# Mutating a minibinder against an Enterobacterales DUF1203 domain-containing protein

Target sequence: MAYTIRGLDSREFTHLFGQDERYLALHLAVRKRADKNAGFPDRIALRDVPEGEYAILVNHAYQPAATPYSGRHAIYIHEGCTTQGVYQDEVPAYLTTRLLSLRAFNAAHMIITAEVTPGSEAEPLILQMLRQPETAYIHVHSARFGCYLCVIERS

Starting binder: SKEEEERVRTAIIVLHAILEELHNVFYGTKAAGKSKEQIRKIFDGLAGKKQKALDKVIAKLSPEDKALSQKALNDTINMYRDLLN

Here is the predicted structure of the unmutated complex.
């Protein structure tokens, strides 16, 4: 079973790069400088924002479909990052170091099953969820804060 | 002045509503499975209407505030158009 773990498309955010705080506020966004605590996980490249570089905190609609599961959450993106994280048949360190909430959606954008797992143990569960024909994609959230992280699809 | 501040506040409220509607229509049409061509037609029509709505609320703002608001709308519209490519 082949799968892909994919970050967000930087094109959704490049208009925020380099803008002053008044402009960012019009987009409900706030700039933060990353510190050494690794508390700034970027959803584009699927890496922590390097210390001393900037993150933009945005209210992102990770599930925009008109269903009861429509959802938005605050996420960090790495300011200036245009390289989308894409991992083929591999769970990146970005995920393996976290406690994850996996949410399988069908083609109608409804959750059909959900599981919590340490990221280091996620791959067998991902494969199990993708073997279900009804699974169209999996959303990954941080289990502790509930924030959207990335999407997993068959490839 | 208080009047100027109130006009800016009103423009910001309208701009936020515009940006939210553009987002919801763009992603709502994608989630409904519409083709890129269908999405583009729906979205371009909406963008034109929202430009007119913005023009009304920014008409009496300073040149700087007009430009900021117009840039936010333009950048957002262009972002969605680029996502369709």

Every structure and binding effect described here is predicted by computation, not measured.

## Trial 1: M79I

Introduce M79I into the starting design, the first template, and what you get is a large decline in predicted binding. Met79, in the binder's third helix, lies against target Glu12 and His15. Isoleucine keeps these partners, but binder Asp82 loses its backbone hydrogen bond to target Arg11, and binder Leu83 leaves target Glu12. A branched residue may seat this helix less well than flexible methionine, despite contacts gained by the first helix.

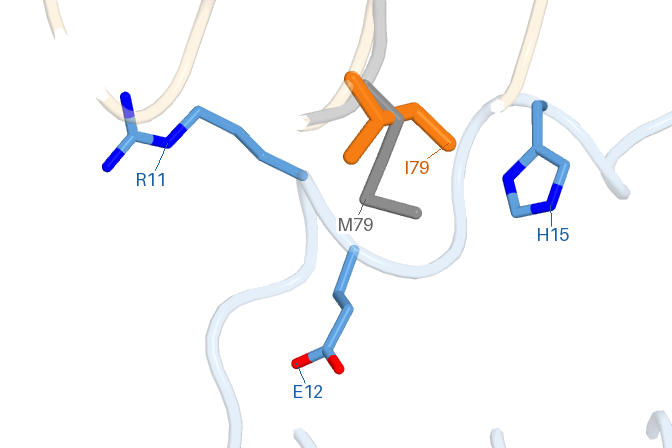
M79I beside target Arg11, Glu12 and His15, with the old side chain gray, the new one orange and target residues blue. In every panel, a dashed line is a polar contact in that particular model; the discussion ignores those that don't recur across predictions.

## Trial 2: D75T

For the binder carrying D75T, predicted association is strongly disfavored relative to the template. Asp75, a turn earlier in the same helix, touches target His15 and hydrogen-bonds to target Tyr23. Threonine keeps the bond but loses His15, suggesting that aspartate's shape or charge matters too. A new hydrogen bond from binder Lys71 to target Gln19 does not compensate.

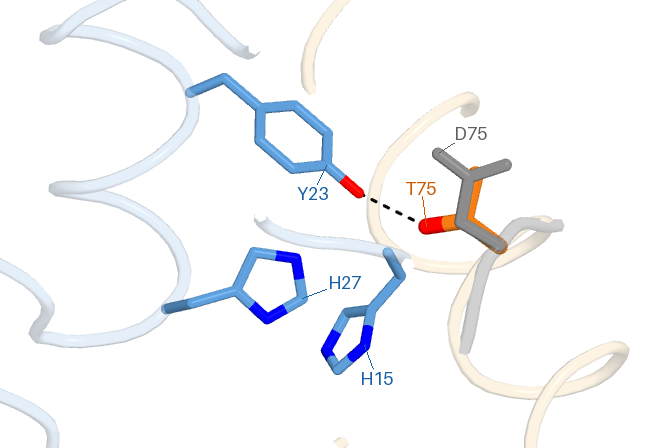
D75T with target His15, Tyr23 and His27.

## Trial 3: T76E

The T76E variant is predicted to be a weaker binder than the template. Thr76, in the third helix, only grazes target His27, whereas glutamate hydrogen-bonds to both target His15 and His27. The contacts do not explain the decline, though removing water from a charged group may cost more than these bonds return.

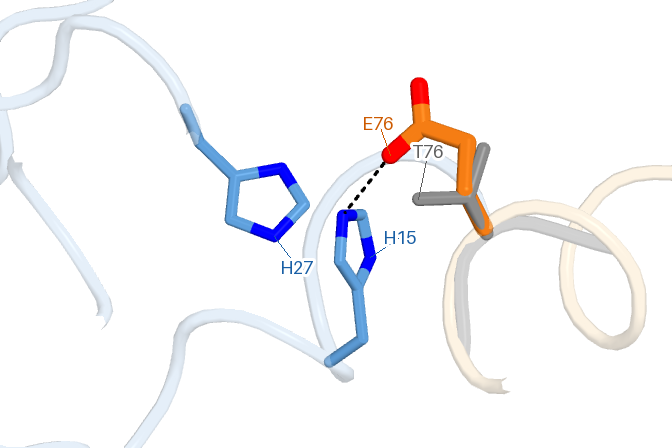
T76E with target His15 and His27.

## Trial 4: N24D + D65E + L68N + D82R

Introduce N24D + D65E + L68N + D82R and predicted binding falls sharply, with no reliable placement on the target. In the template, Asp65 forms a salt bridge with target Arg22, and Leu68 rests against target Arg22, Tyr23 and Leu26. Making position 68 polar could spoil that packing, but no mutation can be singled out.

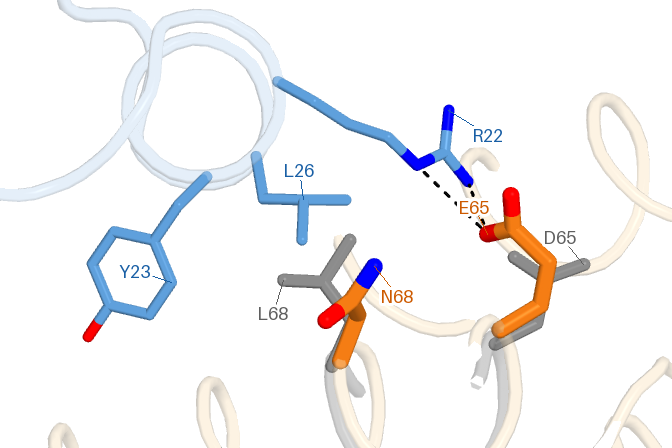
L68N and D65E with target Arg22, Tyr23 and Leu26.

## Trial 5: N24F + L68R + A72H + D75L

With N24F + L68R + A72H + D75L, predicted association is strongly disfavored, and the binding arrangement becomes uncertain. The set puts a charge at nonpolar Leu68, enlarges Ala72 beside target Leu26, and removes the Asp75 group that bonds to target Tyr23. Any of these might contribute.

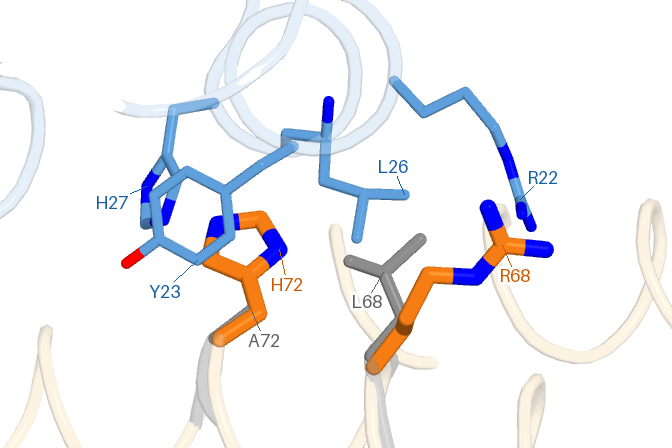
L68R and A72H laid onto the template's pose, with target Arg22, Tyr23, Leu26 and His27.

## Trial 6: M79Y

The M79Y variant is a far weaker binder in the prediction, and its position on the target is unresolved. Tyrosine's rigid ring may not fit where methionine lies along target Glu12 and His15. Together with the isoleucine result, this suggests a preference for a slender, flexible chain.

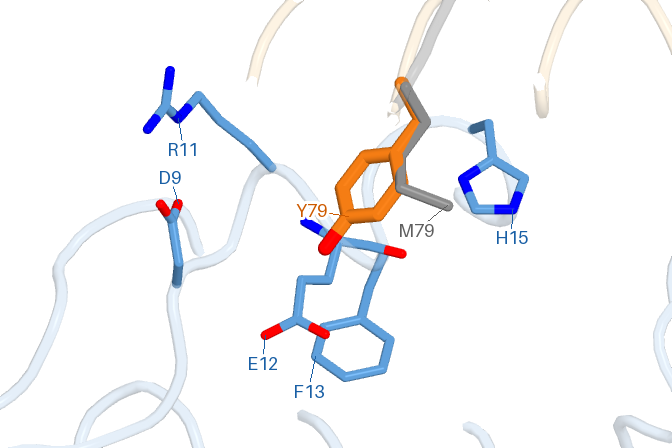
M79Y laid onto the template's pose, with target Asp9, Arg11, Glu12, Phe13 and His15.

## Trial 7: A31L

Introduce A31L and what you get is an improvement in predicted binding. Ala31, in the first helix, touches target Ala65 and makes a backbone hydrogen bond with target His109. Leucine gives up that bond but covers both Pro64 and Ala65 in a target loop. The added nonpolar contact apparently also outweighs losing the bond from binder Tyr27 to target Glu12 and the packing of binder His16 against target Leu26. This variant becomes the template.

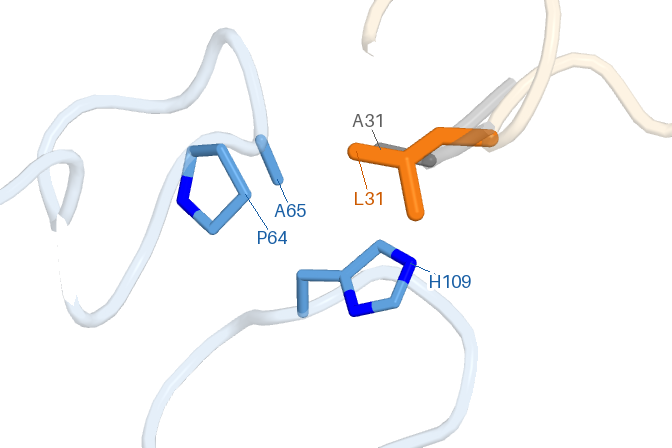
A31L with target Pro64, Ala65 and His109.

## Trial 8: L31A + G45A + D82S + N85Q

For the binder carrying L31A + G45A + D82S + N85Q, predicted association is disfavored relative to the template. Restoring alanine gives up target Pro64, a likely cause given the previous trial, although the other mutations may contribute. Binder Ser82 keeps the backbone bond to target Arg11, and neither Ala45 nor Gln85 makes lasting contact.

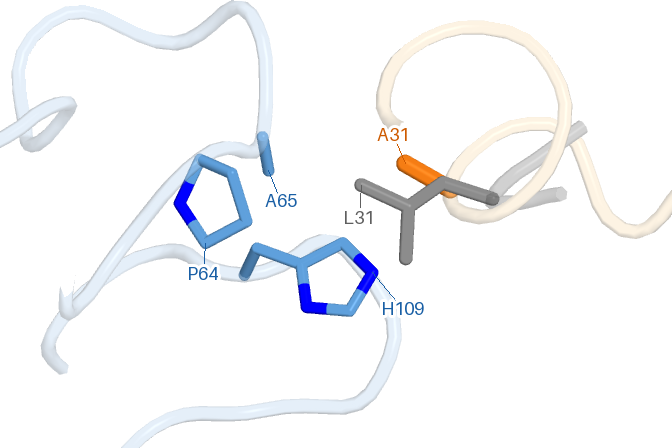
L31A with target Pro64, Ala65 and His109.

## Trial 9: L31R

Built from the Leu31 template, the L31R variant is predicted to bind much more weakly. Arginine leaves target Pro64 and Ala65 and touches Ala66 instead. This nonpolar loop seems to reward compact hydrophobic bulk rather than a long, charged chain.

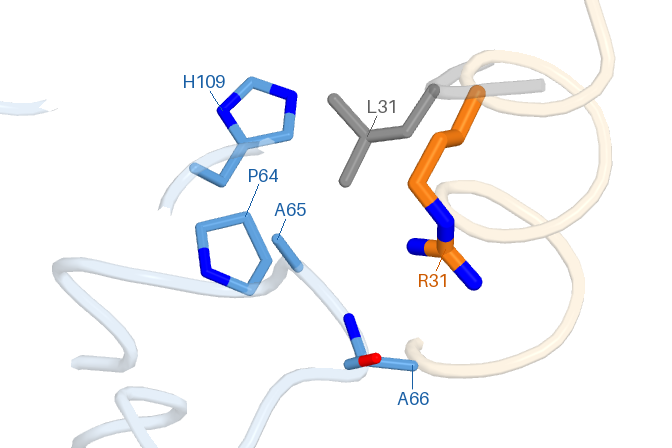
L31R with target Pro64, Ala65, Ala66 and His109.

## Trial 10: Y27H + L31T + A72H + D75Y

Introduce Y27H + L31T + A72H + D75Y and predicted binding drops steeply, leaving no dependable model of the complex. Binder Tyr27 and Leu31, which cover target Pro64, become smaller, while positions 72 and 75 grow near target Tyr23. With both helices altered, the cause cannot be isolated.

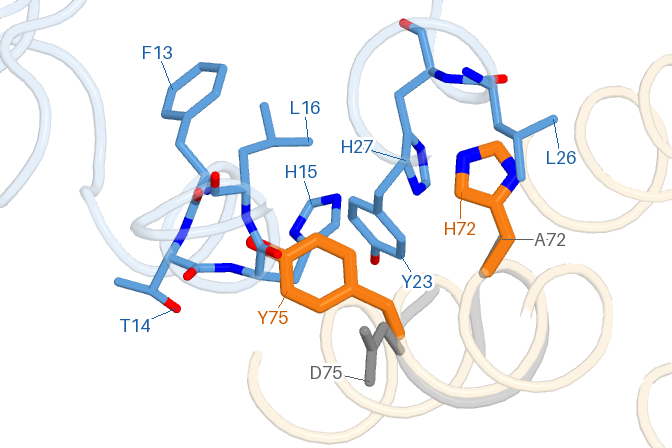
D75Y and A72H laid onto the template's pose, with target Phe13, Thr14, His15, Leu16, Tyr23, Leu26 and His27.

## Trial 11: K71F

For the binder carrying K71F, predicted association is strongly disfavored, and no trustworthy pose emerges. Lys71, in the third helix, lies against target Tyr23. Lysine can offer its hydrocarbon chain to that ring while keeping its charged tip in water, an arrangement phenylalanine may be unable to replace.

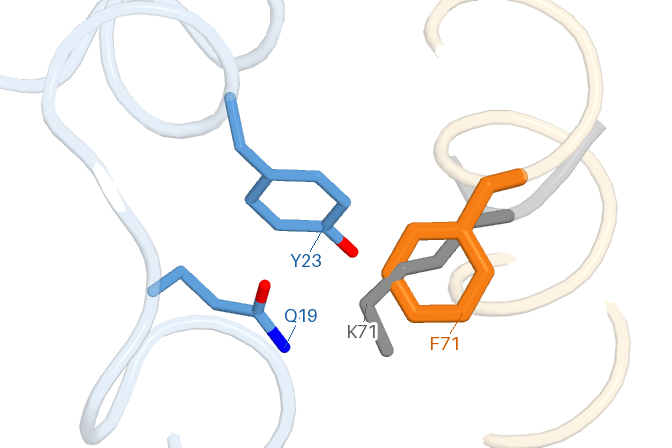
K71F with target Gln19 and Tyr23.

## Trial 12: H16R

The H16R variant is predicted to be a stronger binder than the template. His16, in the first helix, hydrogen-bonds to the backbone of target Leu26. Arginine bonds to the backbones of both Ala25 and Leu26 and lies against target Leu28. Its reach and hydrogen-bond donors probably suit the carbonyls exposed at the end of this target helix. The mutation joins Leu31 in the template.

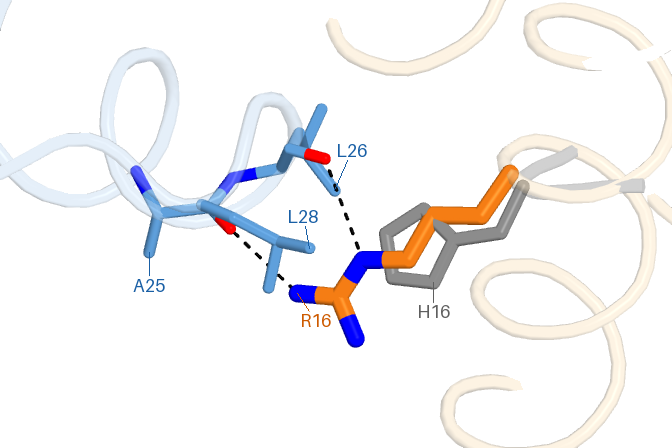
H16R with target Ala25, Leu26 and Leu28.

## Trial 13: H23L + Y27F + A72H + D75N

Introduce H23L + Y27F + A72H + D75N and the prediction is a large decline in binding, without a credible docking arrangement. Binder His23 and Tyr27 lose polar groups near target Pro64, and Asp75 loses its charge beside target His15. Here and in earlier trials, A72H accompanies a change at position 75, so its own effect is unknown.

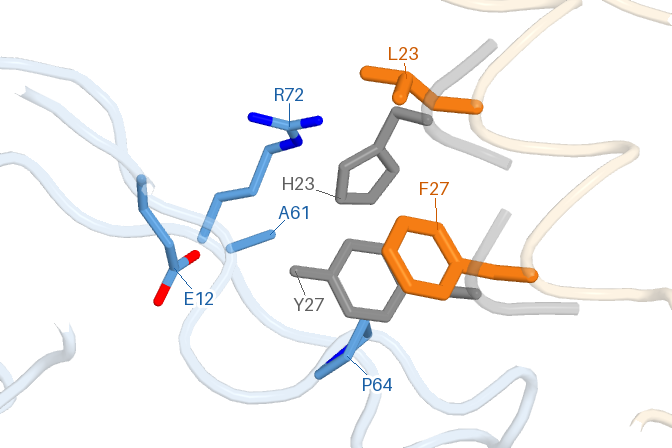
Y27F and H23L laid onto the template's pose, with target Glu12, Ala61, Pro64 and Arg72.

## Trial 14: L54F

For the binder carrying L54F, predicted association is about on par with the template. Neither leucine nor phenylalanine at this second-helix position makes sustained contact with the target, which probably explains the indifference. The template keeps Leu54.

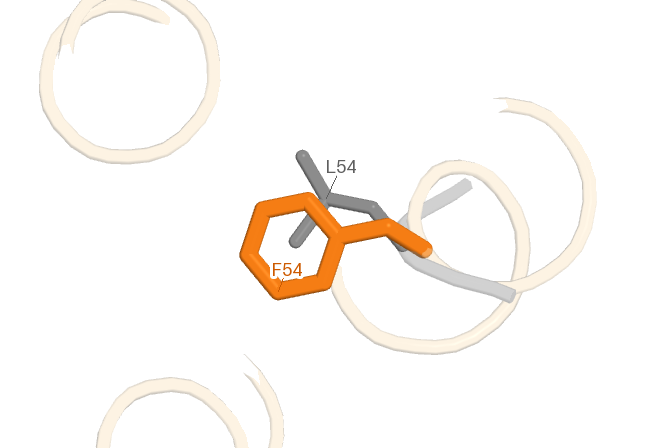
L54F, with no target residue close enough to be drawn.

## Trial 15: L83F

The L83F variant is a weaker predicted binder than the template. Leu83, near the end of the third helix, rests against target Arg11 and Glu12, and phenylalanine also reaches target Asp9. However, binder Asp75 loses target His15, and binder Asp82 loses its backbone bond to Arg11. The larger ring may nudge the helix out of position.

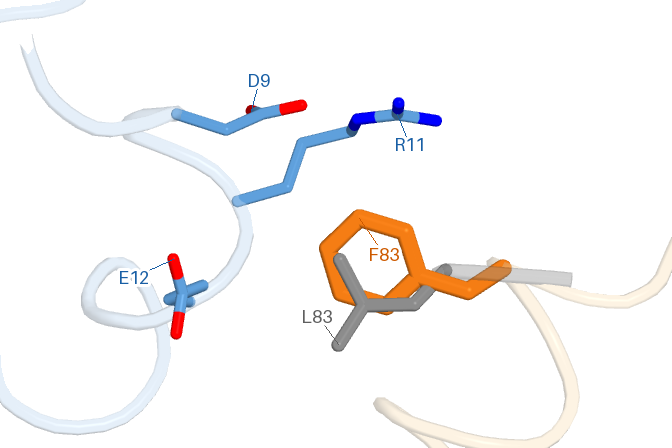
L83F with target Asp9, Arg11 and Glu12.

## Trial 16: I12T + E21A + G28Q + S69F

Introduce I12T + E21A + G28Q + S69F and what you get is an improvement in predicted binding. Binder Ser69 has no regular target partner, but Phe69 reaches target Leu26 from the third helix, while Thr12 preserves isoleucine's contact with it from the first. Binder Ala21 and Gln28 make no persistent contact, and the salt bridge from binder Glu64 to target Arg22 disappears. Better burial of Leu26 is a plausible explanation, but no mutation is tested alone. The whole set is carried forward.

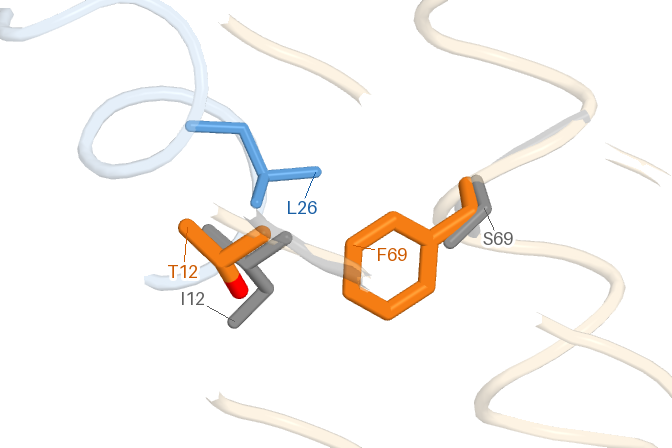
I12T and S69F with target Leu26.

## The final design

The best design combines I12T + H16R + E21A + G28Q + A31L + S69F. It is predicted to bind far better than the starting design, and its interface is modelled with confidence.

Final binder: SKEEEERVRTATIVLRAILEALHNVFYQTKLAGKSKEQIRKIFDGLAGKKQKALDKVIAKLSPEDKALFQKALNDTINMYRDLLN

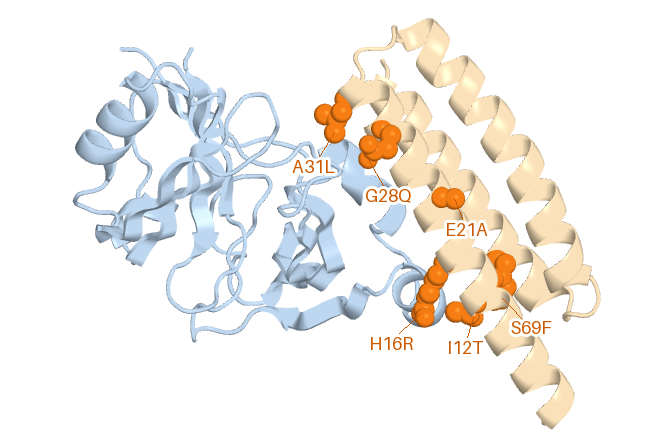
The final complex, with the target pale blue, the binder pale orange and side chains that differ from the start as orange spheres.

## What this target wants from a binder

The predictions favor largely nonpolar cover for target Leu26, supplied by binder Thr12, Leu15, Leu68 and Phe69, with Arg16 bonding to the adjacent target backbone. At target Pro64 and Ala65, they favor leucine at binder position 31 over alanine or arginine, alongside Tyr27. Salt bridges from binder Asp65 to target Arg22 and binder Glu20 to target Arg72 are also present, though neither is tested alone.

Along the binder's third helix, they favor Lys71 and Asp75 against target Tyr23, flexible Met79 against target Glu12 and His15, and Leu83 beside target Arg11. They disfavor the aromatic residues tried at binder positions 71, 79 and 83, the branched replacements at 75 and 79, and glutamate at 76. Added contacts alone do not ensure better predicted binding, particularly when existing ones are disturbed.